Design review: a nanobody against a clostridial KH type-2 domain-containing protein

Target sequence: MDTDNNAPLLLLDNESLAQILVNGDFRFTALTFEEAKAILDMNFDAEVQRCFISKELENVIYDYIGIERREFPYKATREMKIGQDAVAIKLYVTPSGTQPIILGEEGEQAKKIQNVYVYCQHVVRLK

Starting nanobody sequence: QVQLQESGGGLVQAGGSLRLSCAASGNTVSNYPMGWYRQAPGKEREFVAAIFRNGSPVYADSVKGRFTISRDNAKNTVYLQMNSLKPEDTAVYYCASDFGAYWGQGTQVTVSS

The predicted pose of the binder on its target:
Amino acid sequence: MDTDNNAPLLLLDNESLAQILVNGDFRFTALTFEEAKAILDMNFDAEVQRCFISKELENVIYDYIGIERREFPYKATREMKIGQDAVAIKLYVTPSGTQPIILGEEGEQAKKIQNVYVYCQHVVRLK
Amino acid sequence: QVQLQESGGGLVQAGGSLRLSCAASGNTVSNYPMGWYRQAPGKEREFVAAIFRNGSPVYADSVKGRFTISRDNAKNTVYLQMNSLKPEDTAVYYCASDFGAYWGQGTQVTVSS
Repeated sequence: MDTDNNAPLLLLDNESLAQILVNGDFRFTALTFEEAKAILDMNFDAEVQRCFISKELENVIYDYIGIERREFPYKATREMKIGQDAVAIKLYVTPSGTQPIILGEEGEQAKKIQNVYVYCQHVVRLK
Repeated sequence: QVQLQESGGGLVQAGGSLRLSCAASGNTVSNYPMGWYRQAPGKEREFVAAIFRNGSPVYADSVKGRFTISRDNAKNTVYLQMNSLKPEDTAVYYCASDFGAYWGQGTQVTVSS
């Protein structure tokens, strides 16, 4: 049993989320940008761990979602512990002139930024 | 299955205080994020506050400094202490688990001027 009540909140992108979803049962709940901002602006101190390396995605998180916190310590992550939660920021990028494919609702939870759509989710590992 | 029951709503004058309670069954409030949302007539439901497994709270900007979320693990209950209430805080307040995976029925808070 990998339960850890003090496990950090993970900050995930498409790729890091895909690596985590290989095993286990997970629950996803859509987040508005205001909810994602509130979660990511809170001062967890070293309790939010960024699981991706992408300056472009960091800039989206900082500037487009509008969060004020600018530093999330990086740690490569292969799994979530049972009961651990995360914020997943999903980007959908299309070639110029091609309509993006969006799997979630467009609007408050998913917004278009020129050839990129941003979609935020809260994720919990259940099993 | 998870069930959430809010209580503590009512009518209060501006500047007053009120404490909401959310009794949970079917989950353990210390194992998942628990939170509060509110919905005023004709408006979309909005996030108010949440408390994470480790006890860390988060607040919407509109309530920061005035509202406090807490929990009592022995009673499996989450609280929202609302101070310095304003008429714009008038809404139905909902308890939620995991940012909306499960919802309570809501409790009315009315703040008169």

The site on this KH type-2 domain-containing protein combined a helix bearing Glu35, Lys37, Ala38 and Ile39, strands bearing Arg27, Thr29, Asp85, His122 and Val124, and nearby loops. The nanobody began with all three CDRs and several framework residues against this surface. Numbering is sequential along each chain and follows no antibody scheme.

Every structure and outcome here reflects a computed view of the interface, not a laboratory measurement. Each variant was compared with the parent sequence, meaning the best design at that point.

1. Taken on its own, D98T was predicted to disfavor binding strongly. In CDR3, Asp98 had packed against target Arg27 and formed a salt bridge with it, while its backbone hydrogen-bonded to target Thr29. The variant could not be placed reliably on the target, plausibly because neutral threonine cannot supply that charge pairing.

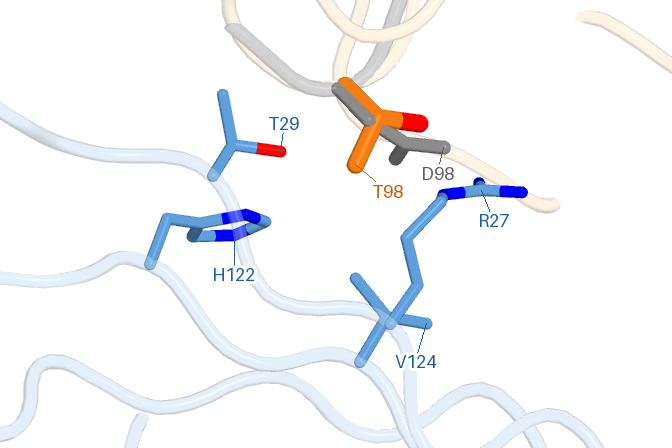
D98T overlaid on the parent pose near target Arg27 and Thr29, with the old side chain gray, the new one orange and target residues blue. Only one of the repeated predictions is pictured each time, with dashes for its possible hydrogen bonds; the text counts only contacts that most of the models share.

2. Introduced together, V58I, Y59N and D98H gave a severely compromised predicted affinity. In CDR2, Val58 had rested on target Ala38 and Met42, while Tyr59 only grazed that alanine. No dependable binding mode emerged. Losing the charge of binder Asp98 again was a likely contributor, although the three effects could not be separated.

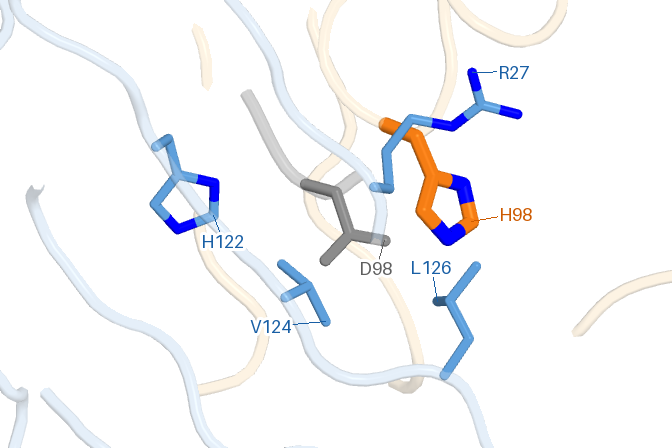
D98H with target Arg27, His122, Val124 and Leu126.

3. N54Y seemed to diminish modelled affinity sharply. Binder Asn54 had hydrogen-bonded to target Glu47, and the tyrosine variant found no convincing pose. A large aromatic ring may have been a poor substitute at this polar contact.

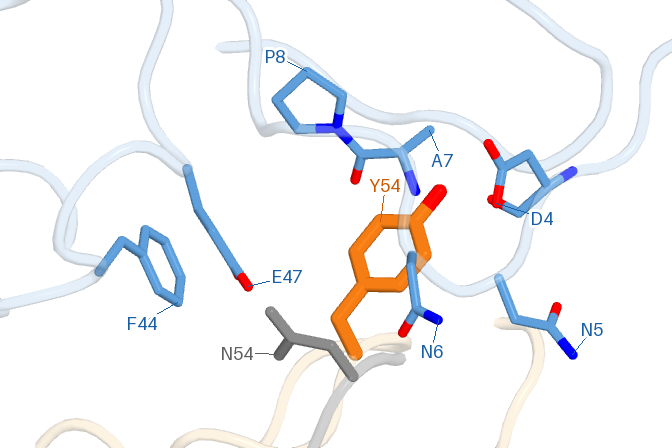
N54Y overlaid on the parent pose near target Asn6, Phe44 and Glu47.

4. Taken together, P33G, N54D and Y102V were predicted to disfavor binding heavily. Binder Pro33 had leaned on target His122, binder Asn54 had bonded to target Glu47, and binder Tyr102 had brushed target Arg27. The new arrangement was uncertain. Glycine could have loosened CDR1, and aspartate could have repelled the target glutamate.

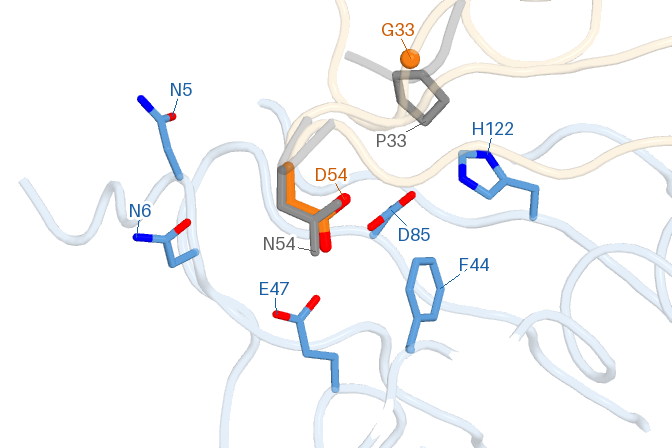
N54D and P33G overlaid on the parent pose near target Glu47, Asp85 and His122.

5. Introduced into the binder, D98S left the expected affinity badly compromised. Like threonine, serine offered a hydroxyl where a carboxylate had paired with target Arg27, and it too yielded no trustworthy pose. The two single mutations suggested that polarity without negative charge was insufficient here.

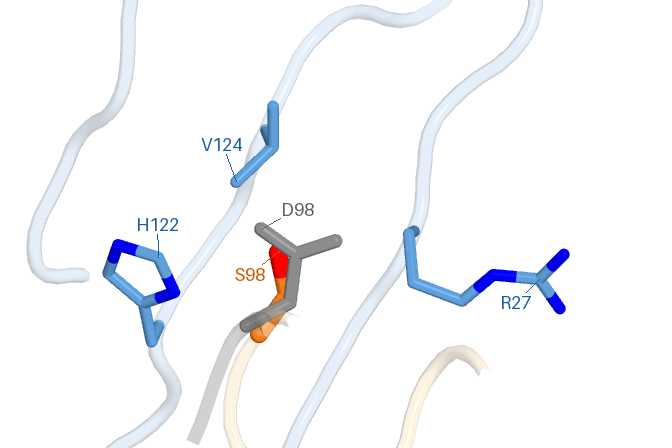
D98S with target Arg27, His122 and Val124.

6. N54T seemed to diminish computed affinity greatly. Threonine can form hydrogen bonds, but it is shorter than asparagine and branches near the backbone, so it may have failed to reach target Glu47. The variant's placement was too doubtful to confirm this.

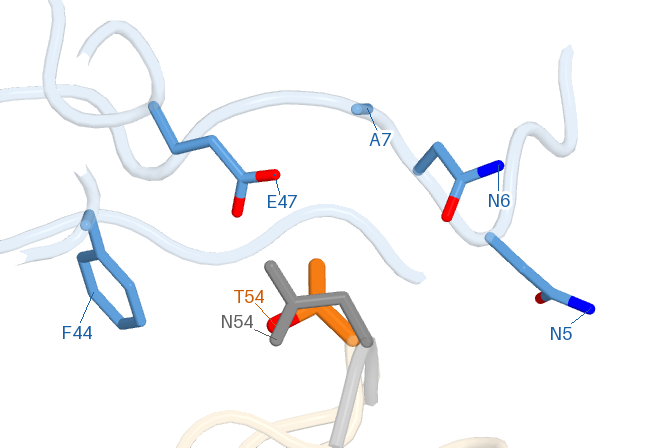
N54T overlaid on the parent pose near target Asn6, Phe44 and Glu47.

7. As a group, P33H, S56V and F99R were predicted to disfavor binding strongly. Binder Phe99 had nestled among target Leu31, Ile39 and His122, with binder Pro33 also on that histidine and binder Ser56 on target Phe44. No clear complex resulted. Putting a charge into the largely nonpolar phenylalanine site was one plausible cost.

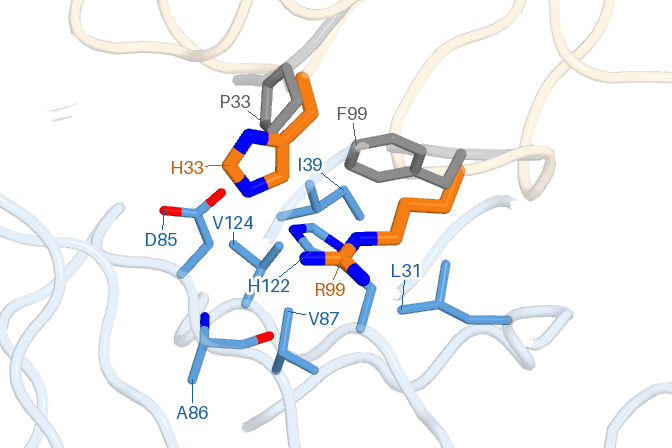
F99R and P33H overlaid on the parent pose near target Leu31, Ile39 and His122.

8. Combining F52V, Y59F and G100S gave a much lower predicted affinity. Binder Phe52 had spanned target Ile39, Met42, Phe44 and Asp85, whereas binder Tyr59 and Gly100 made only glancing contacts. Valine may have been too short for that patch, but the pose was unresolved and no mutation was isolated.

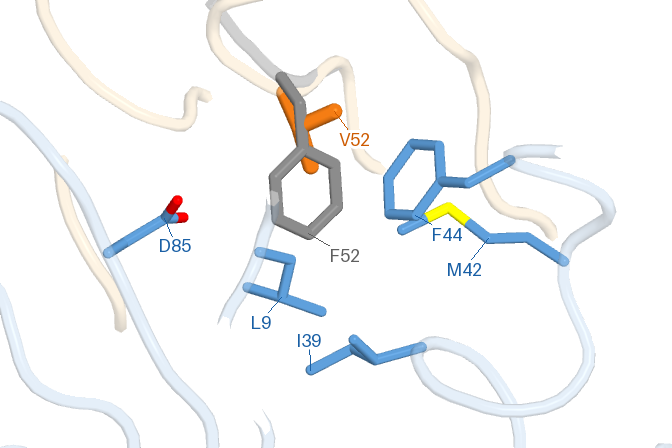
F52V overlaid on the parent pose near target Ile39, Met42, Phe44 and Asp85.

9. Y32I, F52I and Y102H seemed to diminish modelled affinity steeply. Binder Tyr32 had covered target Val124 and Leu126, but its replacement merely skimmed target Arg27. Binder Ile52 kept only target Met42 from the phenylalanine's partners, and binder His102 made no lasting contact. Binder Val58 picked up target Ile39, while binder Ser56 and Ala101 lost their packing. The smaller side chains apparently covered the surface less well, and the starting design remained the parent sequence.

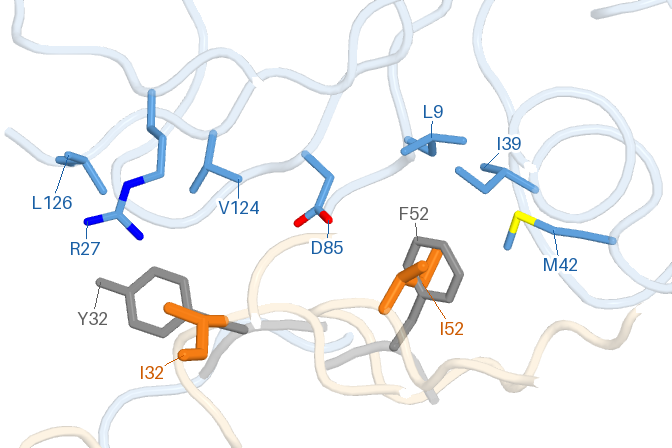
F52I and Y32I with target Arg27, Ile39, Met42, Val124 and Leu126.

10. Taken on its own, R53N was predicted to favor binding, and it entered the parent sequence. Binder Arg53 had hydrogen-bonded to the backbone of target Asp4 and Gly83. Asparagine kept the latter bond and engaged target Asp85 through both its side chain and its backbone, which may explain the gain. Elsewhere, binder Ser30 bonded to target Asn5, binder Phe52 reached target Leu9, and binder Tyr32 exchanged target Val124 for Arg27. Binder Ser56 left target Phe44, and binder Asp61 lost its salt bridge to target Lys37.

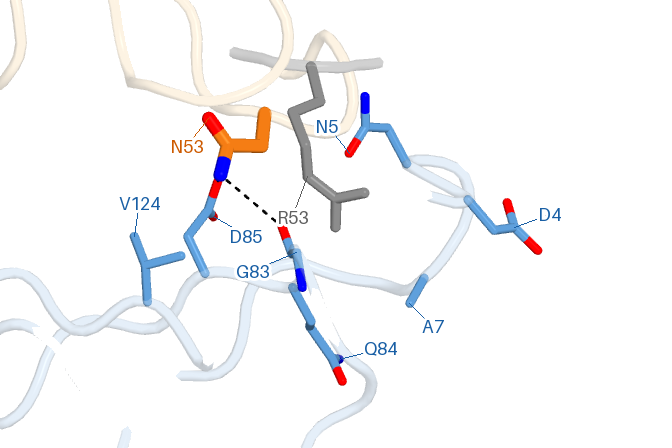
R53N with target Asp4, Gly83 and Asp85.

11. Introduced into this new parent sequence, N54R severely compromised the predicted affinity. Binder Asn54 had been hydrogen-bonding to the target backbone at Ala7 and Glu47, and the variant had no reliable pose. With Phe52 and Asn53 beside it in CDR2, the long arginine may have been unable to replace those bonds.

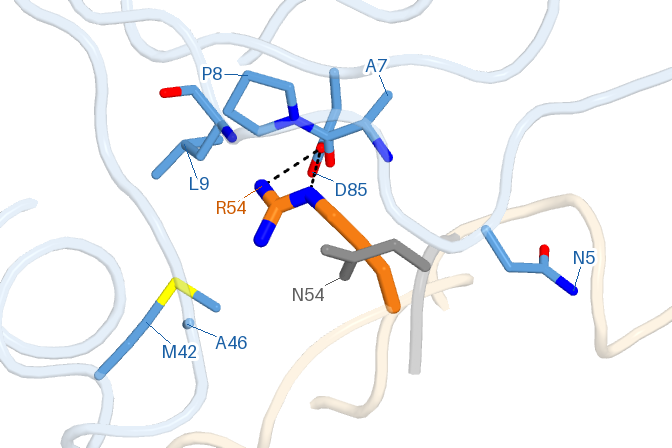
N54R with target Asn5, Ala7, Pro8 and Asp85.

12. P33E seemed to diminish expected affinity drastically. A compact, rigid ring against target His122 gave way to a flexible acid, and the nanobody could no longer be positioned with confidence. Lost loop rigidity or the cost of burying a charge could have been responsible.

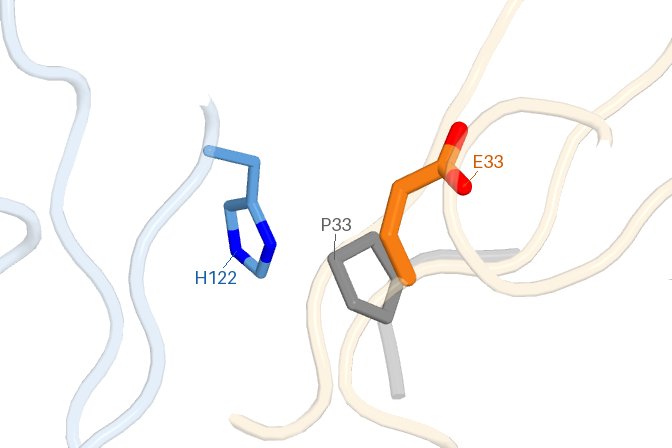
P33E overlaid on the parent pose beside target His122.

13. By itself, P33L was predicted to disfavor binding, though less than glutamate had. Leucine still lay against target His122, and binder Asp98 regained a backbone bond to target Thr29. However, binder Ser30, Phe47 and Phe52 lost contact with target Asn5, Ala38 and Val87, respectively. The extra bulk may have nudged the wider interface out of place.

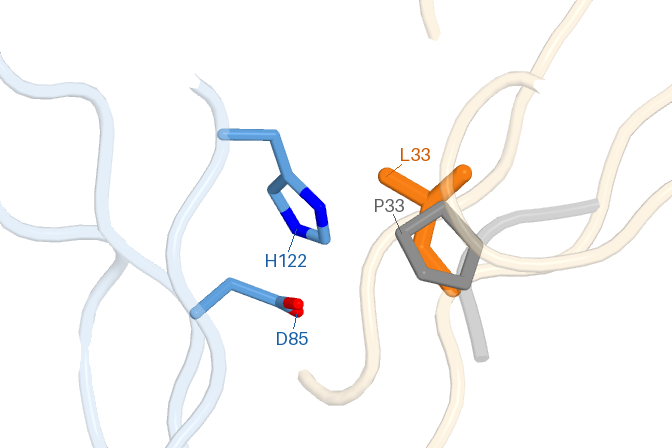
P33L with target Asp85 and His122.

14. Introduced together, F52M, N54R and S56N gave a compromised computed affinity. Binder Phe52 had contacted target Leu9, Ile39, Met42, Asp85, Val87 and His122, of which methionine kept only Ile39. Binder Arg54 retained the bond to the target Ala7 backbone and formed a salt bridge with target Asp85, while binder Asn56 stayed peripheral. Binder Asn53 lost its bonds to that same aspartate, suggesting competition between neighbors. Recovered contacts from binder Tyr32 and Asp61 evidently did not compensate.

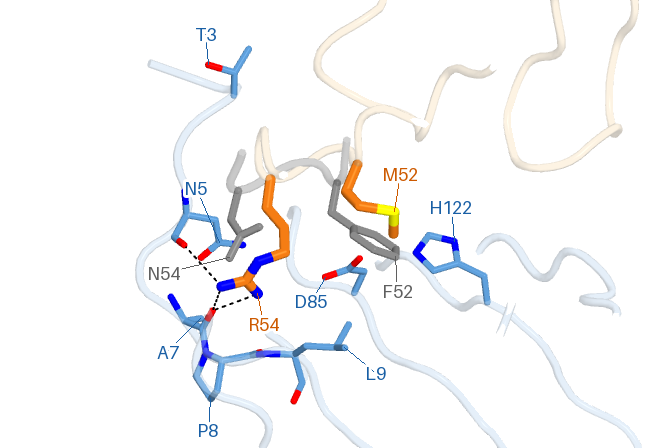
N54R and F52M with target Ala7, Leu9, Asp85 and His122.

15. F52M, N53R and N54R together seemed to enhance predicted affinity, and all three were carried into the parent sequence. Binder Met52 again packed only against target Ile39. The restored binder Arg53 formed a salt bridge with target Asp85 and hydrogen-bonded to the target backbone at Asn5, Ala7 and Pro8. Binder Arg54 traded the asparagine's bonds for one to the backbone of target Asn6, and lay along that residue and target Pro8. Binder Tyr32 returned to target Val124 and binder Asp98 bonded to target Thr29, although binder Ser30 lost its bond and binder Lys64 approached the like charge of target Lys37. The arginines apparently complemented each other. This variant differed from the previous one at both positions 53 and 56, so binder Arg53 could not take sole credit.

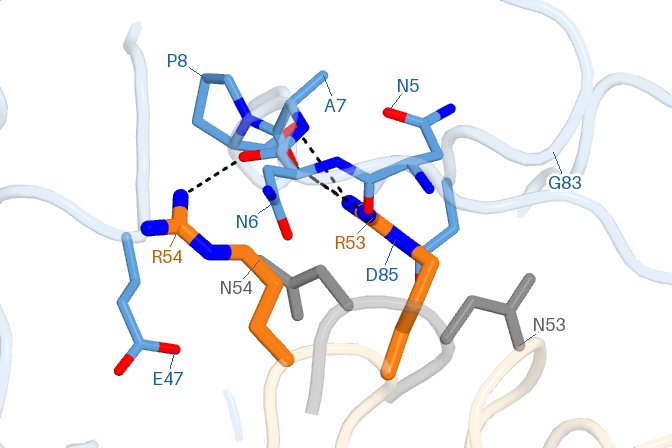
N53R and N54R with target Asn5, Asn6, Ala7, Pro8 and Asp85.

16. Taken as a set, M52L, R54S and V58F were predicted to disfavor binding strongly. No credible pose remained to show why. Serine probably lacked the arginine's reach toward target Asn6 and Pro8, phenylalanine may have crowded target Ala38 and Met42, and branched leucine may have fitted target Ile39 less well than methionine.

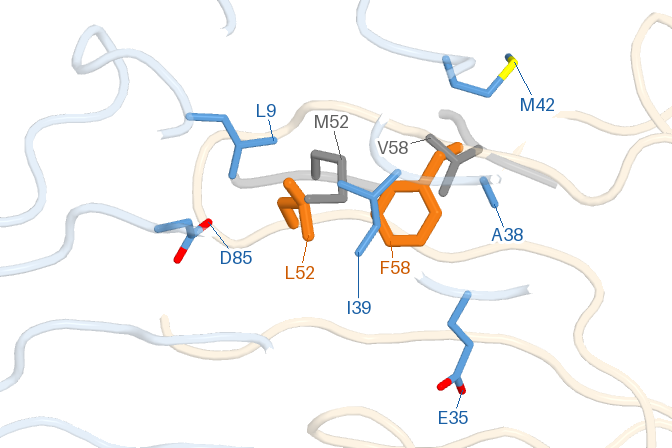
V58F and M52L with target Ala38, Ile39 and Met42.

17. Introduced into the binder, F99K greatly compromised the modelled affinity. It removed the aromatic ring from target Leu31, Ile39 and His122 and left the binding mode undefined. As with the earlier arginine, a flexible cation was probably ill-suited to this mostly hydrophobic surface.

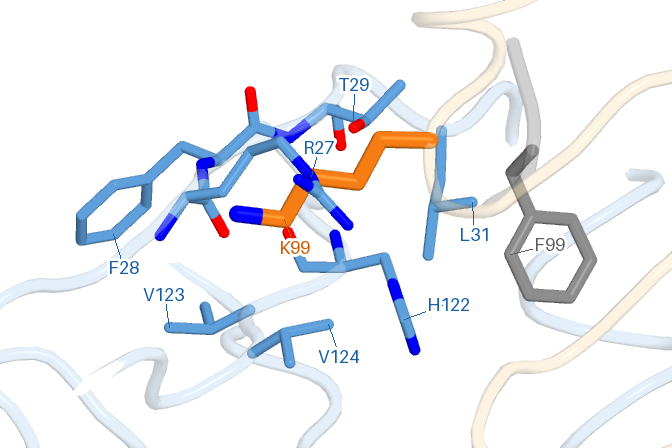
F99K overlaid on the parent pose near target Arg27, Leu31 and His122.

The best design overall was variant 15: QVQLQESGGGLVQAGGSLRLSCAASGNTVSNYPMGWYRQAPGKEREFVAAIMRRGSPVYADSVKGRFTISRDNAKNTVYLQMNSLKPEDTAVYYCASDFGAYWGQGTQVTVSS

It had a confidently modelled interface and was predicted to bind far better than the starting nanobody. Because binder position 53 had returned to arginine, the only net mutations were F52M and N54R.

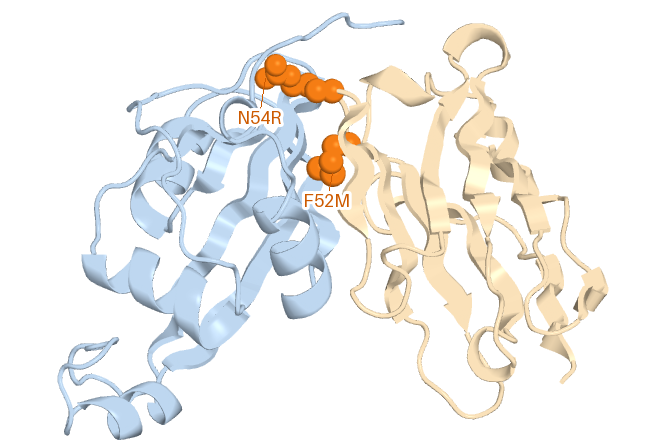
The final complex, with the target pale blue, the binder pale orange, and the F52M and N54R side chains as orange spheres.

Overall, the predictions favored two CDR3 anchors: an acid, Asp98, opposite target Arg27, and an aromatic ring, Phe99, against target Leu31, Ile39 and His122. In CDR1, compact Pro33 on target His122 was preferred to every replacement tried. In CDR2, the favored combination placed Met52 on target Ile39, with Arg53 and Arg54 together engaging target Asp85 and the target backbone from Asn5 to Pro8. The best design also kept binder Tyr32 on target Val124 and binder Val58 on target Ala38 and Met42, while binder Ser56 bonded to target Glu47, though none of these was varied alone. Framework Tyr37, Phe47 and Asp61 met the target helix and went untested.

The predictions argued against neutralizing binder position 98, putting a positive charge at 99 or replacing Pro33. More tentatively, they disfavored branched aliphatic residues at 52, which were tried only alongside other mutations. At 54, tyrosine and threonine fared poorly, and arginine was favored only in the company of Met52 and Arg53, so these three CDR2 positions are best treated as a unit.